# Designing a minibinder against a Gallaecimonas aminodeoxychorismate lyase

The target is aminodeoxychorismate lyase from Gallaecimonas, possibly a single domain of it.

Target sequence: MLSLEPYPSRLQYGDGHFTTVRVSAGLPVNWQAHQYRLDEACARLAMAPIDWQALTPAVMAEAKLQGQGGLKILVARAPGGRGYKPGPGENHIWLSRFAEPAHYPQWRQAGISLAQLPITLGSSPLLAGLKHCNRLEQVLAAQALIELNCDDGILLDESGHVVSAISANVFWFNDGKLHTPSLDKAGVQGTLRSQILAQSSVLVGRWGFDALLAADEVFITNALMGVVPVRRIEPKHFGDFSQTRSLINNLQL

Starting binder sequence: DDDDDEDKEILSYLESIVEEYMEENDSDDEDDEIESAEKNKKYGYYVVRFKFGGEDKSLYRFR

A model of the two together, with the target as the first chain:
Amino acid sequence: MLSLEPYPSRLQYGDGHFTTVRVSAGLPVNWQAHQYRLDEACARLAMAPIDWQALTPAVMAEAKLQGQGGLKILVARAPGGRGYKPGPGENHIWLSRFAEPAHYPQWRQAGISLAQLPITLGSSPLLAGLKHCNRLEQVLAAQALIELNCDDGILLDESGHVVSAISANVFWFNDGKLHTPSLDKAGVQGTLRSQILAQSSVLVGRWGFDALLAADEVFITNALMGVVPVRRIEPKHFGDFSQTRSLINNLQL
Amino acid sequence: DDDDDEDKEILSYLESIVEEYMEENDSDDEDDEIESAEKNKKYGYYVVRFKFGGEDKSLYRFR
Repeated sequence: MLSLEPYPSRLQYGDGHFTTVRVSAGLPVNWQAHQYRLDEACARLAMAPIDWQALTPAVMAEAKLQGQGGLKILVARAPGGRGYKPGPGENHIWLSRFAEPAHYPQWRQAGISLAQLPITLGSSPLLAGLKHCNRLEQVLAAQALIELNCDDGILLDESGHVVSAISANVFWFNDGKLHTPSLDKAGVQGTLRSQILAQSSVLVGRWGFDALLAADEVFITNALMGVVPVRRIEPKHFGDFSQTRSLINNLQL
Repeated sequence: DDDDDEDKEILSYLESIVEEYMEENDSDDEDDEIESAEKNKKYGYYVVRFKFGGEDKSLYRFR
């Protein structure tokens, strides 16, 4: 009798991690930062290391074929093992080419609206900062956003501190000083966030939602959208993106 | 000779993973299909290239 058993996929346990790479002029943007992210995740998750001598040329070929848009790299732990216990095999790496979302140029130009989301993130210091495949909180957040008539939303942790937007890091200016949340207990350490932290003076800490309402300017970032200013977080309206635009120009973002 | 048989088994396995993915995630795009399955002889990895939901995707396995 032939068995139609599914292959044993560890993605059922969220046993993998990923990155989204912007492709411009046939090249992966900020490629070294994406390599560091994937290496850190493999090390922290005790996954087999990535063979960059083999993977980098594959990524370069995919980026050339894409020309302009995005490339997702998903690193799934080898199938096999028993229950939670992993087997000894090599990772499976999925590459997906896709177009940049059509609304991103308008978002960059005009800014977006953010809601405060009713979903809070749990504390997970073991996994915080990683872009791992355990994303149900973000799925529920995206569902909650549907009813809020905003472009994106802010996630808080259970202590009421700002963490991020659904799939982007958040920054704000107050009194000429740039702020971003600590991600030591929740959230994803974005590659563009890391670039901003490396090239400018940023206060990293914990703030409640009212810090965003008191801010002079707010923006969100991820590798694919770049920097997107926020024009509204009810009841606050932001009419001035000049510090955000200056940051973009000075850091060549 | 024995390497060729192993390569065919690995590629067939990877194709089956892609086929199950496409079946489980059904899309309206009539162009969904596996386009190629091959070993890259220079770097020694296996790749299955396919179209799904109007997007180009690949599954890689590095040895």

All structures and binding outcomes described here are computed, not measured.

## 1. E33K and Y60V

The first candidate combines E33K in the binder's first strand with Y60V in its third, and it underperforms the starting design in silico. One mutation reverses a charge, and the other trades an aromatic ring for a small branched side chain. Neither design is placed reliably on the target, so contacts cannot explain the difference. The starting design remains the reference.

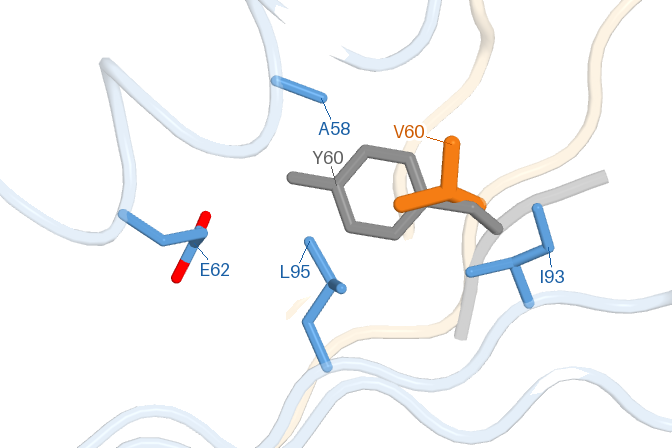
Y60V near target Ala58, Glu62, Ile93 and Leu95, with the old side chain gray, the new one orange and target residues blue. These views use one predicted model apiece and draw its polar contacts as dashes; the description keeps to bonds found in a majority of the models.

## 2. Y45F and F52N

Y45F and F52N, both in the second strand, are disfavored by the calculation. The first removes a hydroxyl, while the second replaces a hydrophobic ring with an amide less suited to a β-strand. The binding geometry stays uncertain, leaving no interface explanation, and both are discarded.

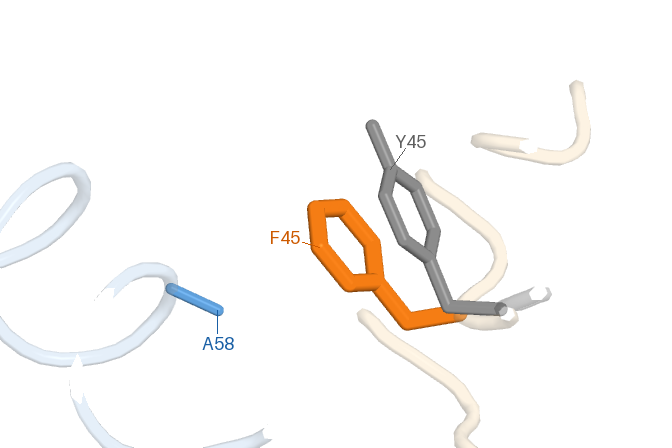
Y45F beside target Ala58, with the old binder superimposed on the new pose.

## 3. Y43H and F62L

Y43H in a loop and F62L in the third strand are together expected to enhance affinity greatly. Where the reference has no dependable placement, this candidate docks in a defined way. Binder His43 rests against target Pro57, and binder Leu62 nestles among target Asp51, Ala54, Leu55 and Ile93.

Leucine plausibly suits this largely aliphatic patch between a helix and a strand, although its effect cannot be separated from that of the histidine. Both mutations enter the new reference.

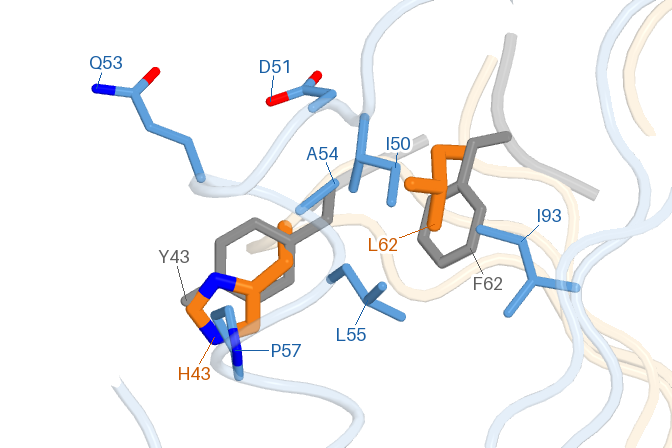
F62L and Y43H with target Asp51, Ala54, Leu55, Pro57 and Ile93.

## 4. Y60I and L62P

The calculation strongly disfavors Y60I with L62P, and the defined binding mode disappears. In the reference, binder Tyr60 lies against target Ala58, Ile93 and Leu95 and hydrogen-bonds to target Glu62. Its backbone also bonds to that of Ile93, pairing the binder's third strand with a target strand.

Isoleucine has no hydroxyl to offer the glutamate. Proline shortens the side chain at position 62 and removes a backbone NH, which may disturb the end of the paired strand. Neither mutation is kept.

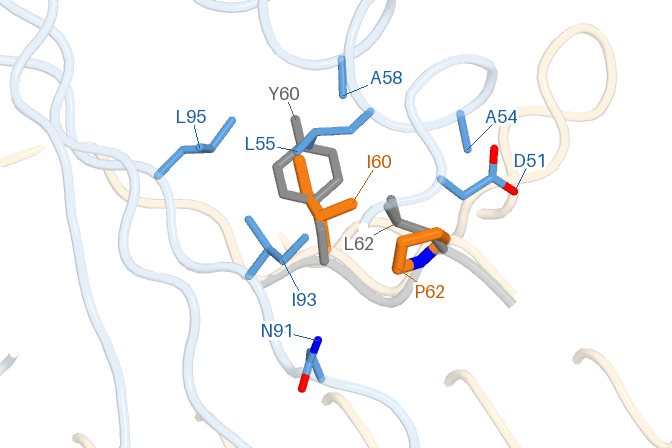
Y60I and L62P among target Ala54, Leu55, Ala58, Ile93 and Leu95.

## 5. E20D, F50Y and L62F

A candidate carrying E20D, F50Y and L62F underperforms by a wide margin in silico and has no reliable placement. Binder Glu20, in the helix, makes no consistent contact with the target, whereas binder Phe50 in the second strand touches target Trp94. A hydroxyl added there could be costly to bury, and phenylalanine may fit the Leu62 site less well. The candidate is rejected, with the cause unresolved.

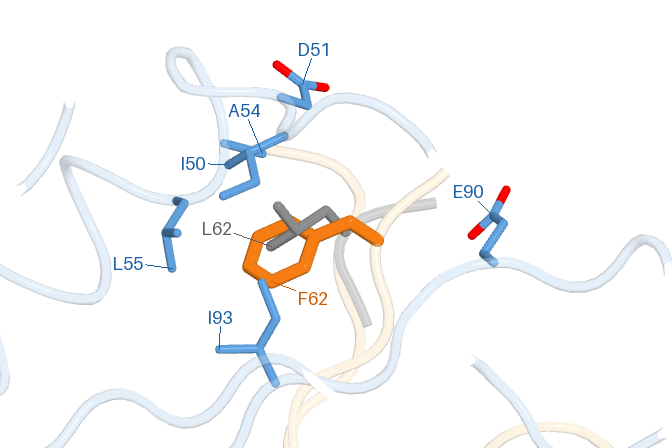
L62F with target Asp51, Ala54, Leu55 and Ile93.

## 6. D56Q, S58I and L62M

D56Q, S58I and L62M, all in the third strand, are expected to reduce affinity sharply. In the reference, binder Asp56 forms a salt bridge with target Arg97, and binder Ser58 hydrogen-bonds to target Glu62. Their backbones also pair with target Arg97 and Leu95, respectively.

Glutamine lacks the charge and isoleucine the hydroxyl, while methionine replaces the branched leucine with a more flexible chain. These changes plausibly combine to leave the docking uncertain, and the reference stands.

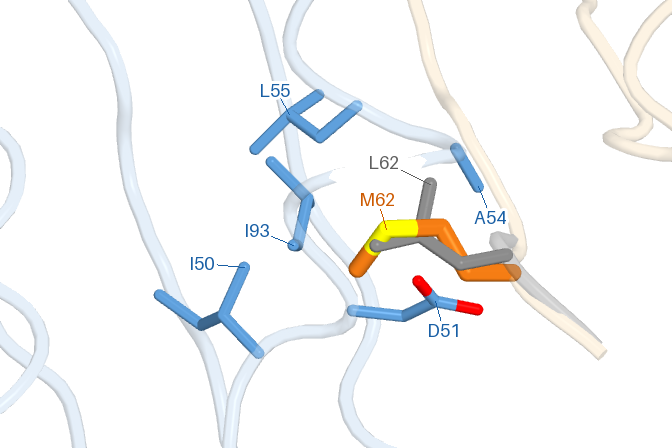
L62M with target Asp51, Ala54, Leu55 and Ile93.

## 7. Y13R, I17M and Y45K

Y13R and I17M in the helix, joined by Y45K in the second strand, are heavily disfavored by the calculation. In the reference, binder Tyr13 leans on target His92, binder Ile17 on target Trp94, and binder Tyr45 on target Ala58. The candidate has no well-defined complex, perhaps because two aromatic surfaces give way to flexible, charged chains that cover these residues poorly. All three mutations are dropped.

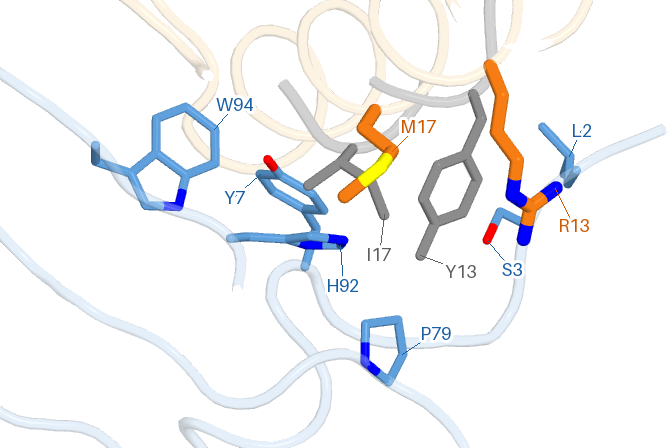
Y13R and I17M near target Pro79, His92 and Trp94.

## 8. E55Q and R61L

With E55Q and R61L in the third strand, the candidate outperforms the reference in silico. Binder Gln55, like the glutamate before it, only grazes target Ser96, Arg97 and Phe98. Binder Leu61 lies against target Glu90, as the arginine does in the reference without forming a salt bridge. Elsewhere, binder Tyr13 gains a hydrogen bond to target His92, and binder Val18 loses contact with target Trp94.

The contacts of the mutated residues do not explain the gain, though the changes along the helix suggest a small adjustment in fit. This candidate becomes the reference.

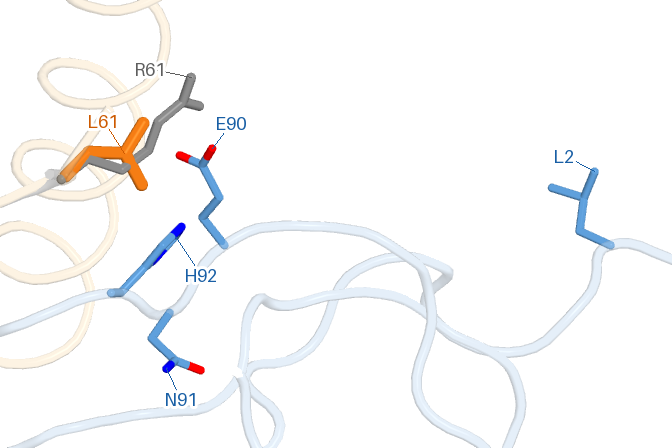
R61L beside target Glu90, Asn91 and His92.

## 9. R49K and L62F

A large reduction in affinity is expected from R49K with L62F, although the complex remains well defined. Binder Arg49, in the second strand, forms a salt bridge with target Glu62 despite lying near the like-charged target Arg97. Lysine only brushes that glutamate, and binder Ser58 also loses its hydrogen bond to it. Binder His43 gains a contact with target Ala54.

Binder Phe62 reaches the same target residues as the leucine: Ala54, Leu55 and Ile93. The weakened network around target Glu62 is thus the most visible loss, but either mutation could be responsible. Neither is retained.

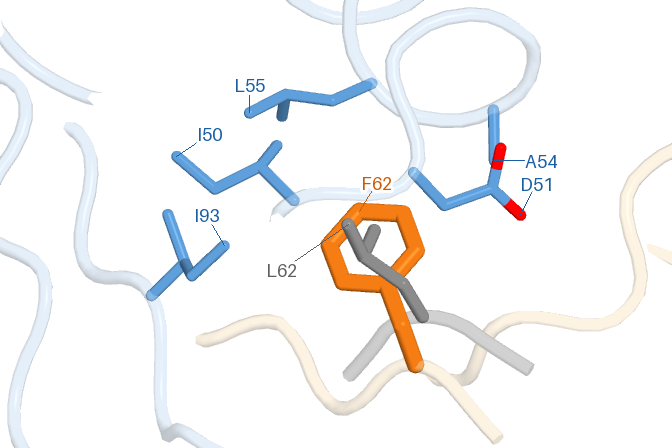
L62F against target Ala54, Leu55 and Ile93.

## 10. G44L, Y45W and L59M

The combination of G44L, Y45W and L59M falls far short of the reference in silico and cannot be placed with confidence. Binder Gly44 sits at the edge of contact with target Ala54, and binder Tyr45 meets target Ala58, so enlarging both may crowd the target helix. Binder Leu59 lies against target His92 and Trp94, where methionine would present a different shape. The reference is unchanged.

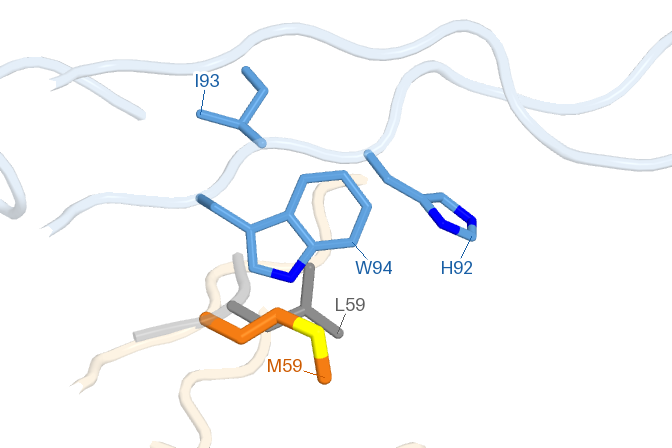
L59M near target His92, Ile93 and Trp94.

## 11. Y45M, R49L and L61A

Y45M, R49L and L61A are strongly disfavored by the calculation, which no longer settles on a binding mode. The mutations remove the binder's ring beside target Ala58, its charged partner for target Glu62, and most of the side chain that meets target Glu90. Lost surface and a lost salt bridge could both contribute, and the set is discarded.

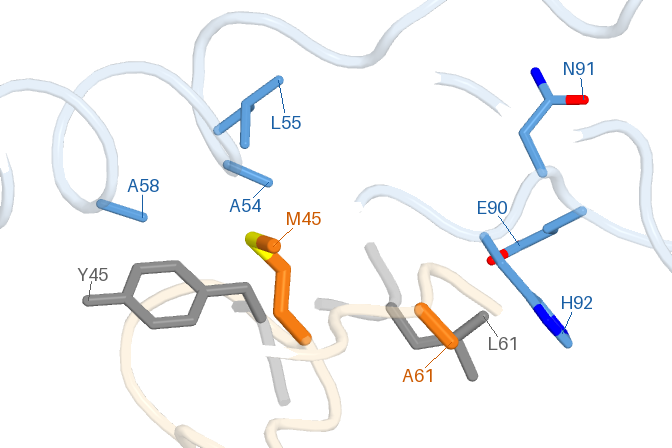
Y45M and L61A near target Ala54, Ala58, Glu90 and His92.

## 12. I17H and L62H

Introducing I17H and L62H is expected to reduce affinity severely. In the reference, binder Ile17 touches both His92 and Trp94 of the target, while Leu62 occupies its aliphatic site. The candidate's placement is unreliable, plausibly because polar imidazole rings are harder to bury than the hydrocarbon chains they replace. Neither histidine is carried forward.

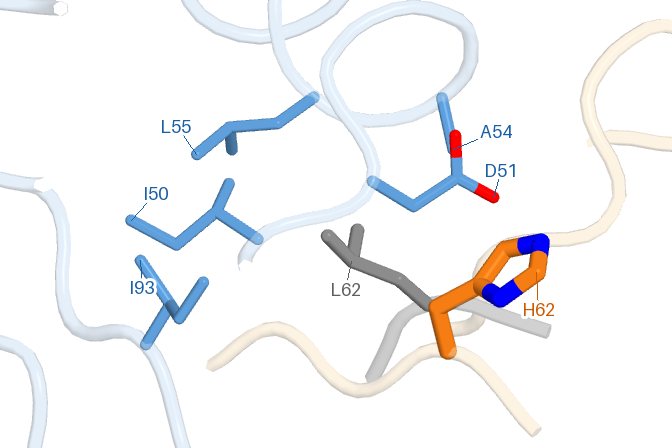
L62H with target Asp51, Ala54, Leu55 and Ile93.

## 13. Y45L, L62G and R63K

In silico, Y45L with L62G and R63K underperforms badly and loses the defined complex. Glycine leaves nothing to fill the space by target Ala54, Leu55 and Ile93, and leucine offers target Ala58 no flat ring. The binder's terminal Arg63 forms a salt bridge with target Glu90 in the reference; lysine preserves the charge but has less reach. The candidate is set aside.

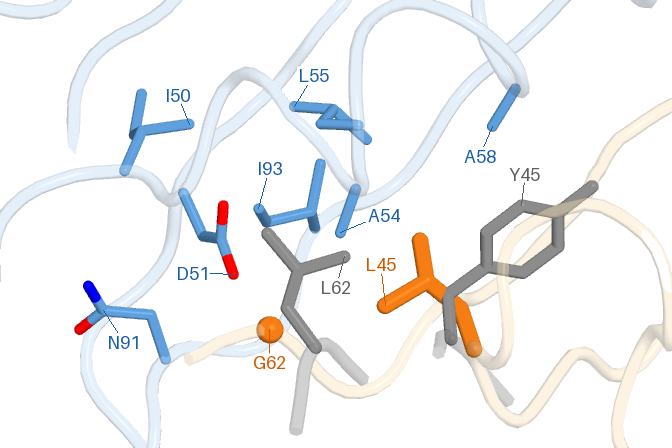
L62G and Y45L with target Ala54, Leu55, Ala58 and Ile93.

## 14. F50W, L61M and L62V

The calculation disfavors F50W, L61M and L62V by a large margin, and the docking becomes uncertain. All three preserve hydrophobic character, which suggests that shape also matters. Tryptophan at binder position 50 may be too bulky beside target Trp94, methionine alters the surface facing target Glu90, and valine may be too short for the Leu62 site. None is adopted.

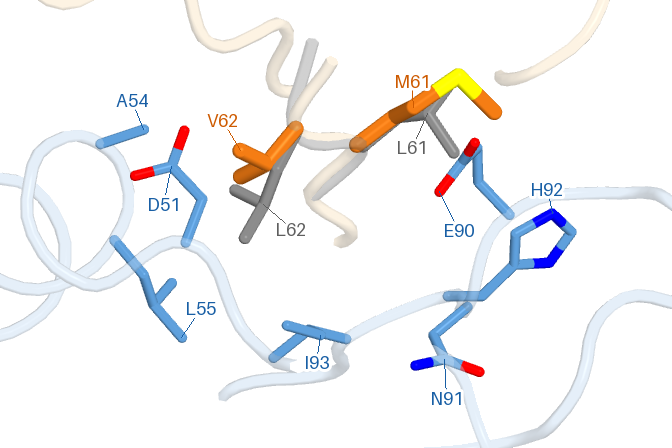
L62V and L61M with target Ala54, Leu55, Glu90 and Ile93.

## 15. K57E and L62N

K57E with L62N is expected to lower affinity greatly. Binder Lys57, in the third strand, touches and hydrogen-bonds to target Ser96 in the reference. Glutamate reverses its charge and cannot donate a side-chain hydrogen bond, while asparagine brings a polar amide to the Leu62 site. Either could account for the lack of a reliable complex, and the reference stays.

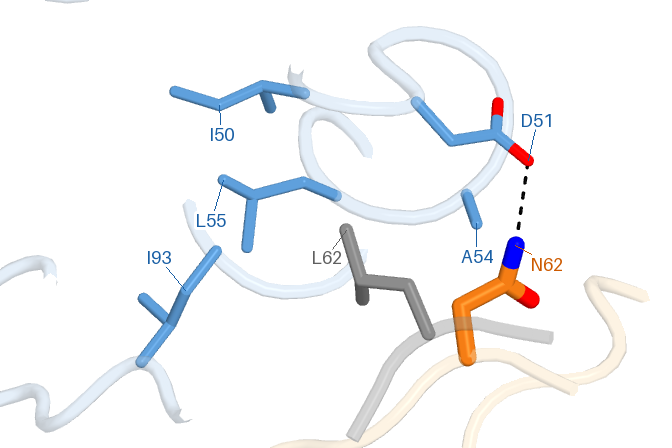
L62N with target Asp51, Ala54, Leu55 and Ile93.

## 16. L59V and L62Q

The pair L59V and L62Q underperforms the reference substantially in silico, without a dependable placement. Valine suits a strand but may not reach target His92 and Trp94 as binder Leu59 does. Glutamine adds polarity against target Ala54, Leu55 and Ile93, so packing may suffer at both sites. Both leucines are kept.

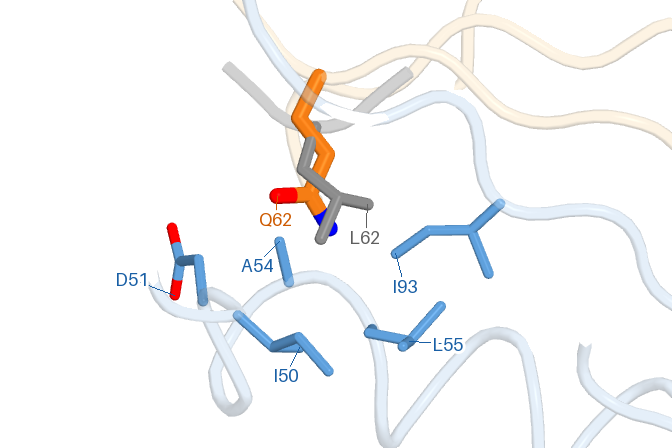
L62Q with target Asp51, Ala54, Leu55 and Ile93.

## 17. R49K, D56E and L61K

R49K, D56E and L61K together are strongly disfavored by the calculation, and the binding mode is lost. The first two conserve charge but alter the groups that form salt bridges with target Glu62 and Arg97, suggesting that geometry counts alongside charge. Lysine at binder position 61 could in principle attract target Glu90, yet it does not rescue the candidate, which is rejected.

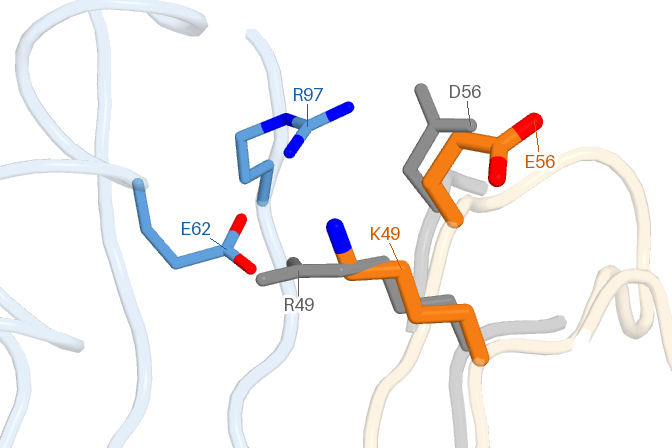
D56E and R49K with target Glu62 and Arg97.

## 18. E15M, E33K and E35L

E15M in the helix, with E33K and E35L in the first strand, is expected to enhance affinity. None of these positions touches the target consistently before or after mutation, so contacts do not explain the result. Removing three glutamates from a very acidic binder may ease internal repulsion and steady its fold. E33K also appears in the disfavored first candidate, and its own contribution remains unknown. All three are carried forward.

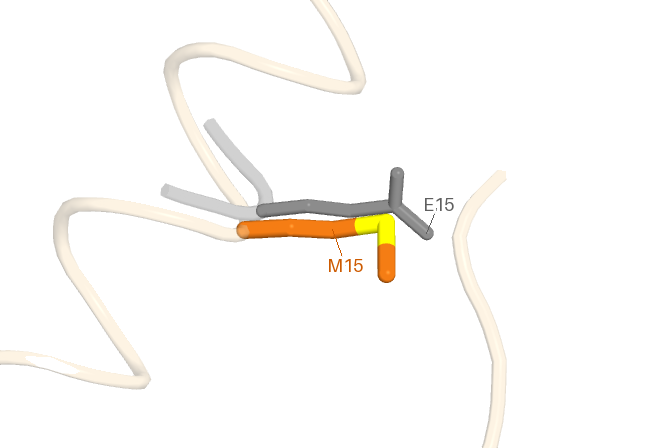
E15M, with no target residue close enough to be drawn.

## The resulting design

Candidate 18 is the best overall and far outperforms the starting design in silico, with a confidently predicted interface. It carries E15M, E33K, E35L, Y43H, E55Q, R61L and F62L.

Final binder sequence: DDDDDEDKEILSYLMSIVEEYMEENDSDDEDDKILSAEKNKKHGYYVVRFKFGGQDKSLYLLR

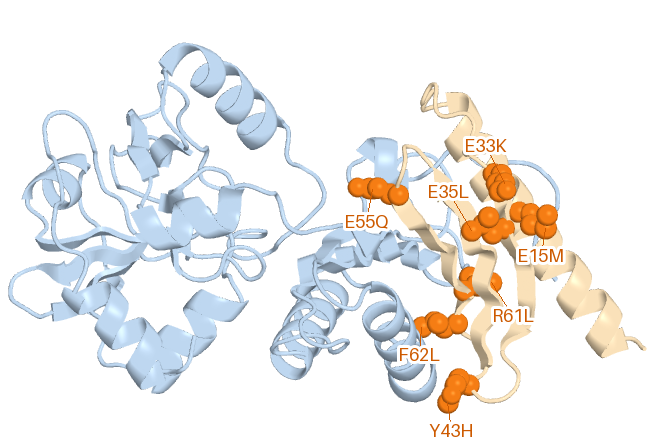
The final complex, with the target pale blue, the binder pale orange and side chains that differ from the start as orange spheres.

## What the target asks of a binder

The predictions favor a binder strand that pairs with the target's own, with the backbones of binder Asp56, Ser58 and Tyr60 bonding to target Arg97, Leu95 and Ile93. Along it, they favor a short acid at position 56 for target Arg97, lysine at 57 for target Ser96, hydroxyl-bearing residues at 58 and 60 for target Glu62, and leucine and arginine at 61 and 63 for target Glu90. Binder Arg49 also engages that Glu62 in an earlier reference, though this is not among the final contacts.

Facing the target helix, the favored residues are histidine at 43, tyrosine at 45 and, most consistently, leucine at 62. Every candidate replacing that leucine is strongly disfavored, whether the substitute is smaller, larger, more flexible or polar. Target His92 and Trp94 are covered by aromatic and branched hydrophobic side chains: binder Tyr13, Ile17, Tyr21, Phe50 and Leu59.

Because mutations always come in groups, these preferences are inferences. On that basis, the predictions argue against burying polar groups in the hydrophobic patches, adding bulk at positions 44 and 45, or disturbing the salt bridges, even with like-charged substitutes. They leave more room for change at acidic positions on the fringe of the interface or away from it.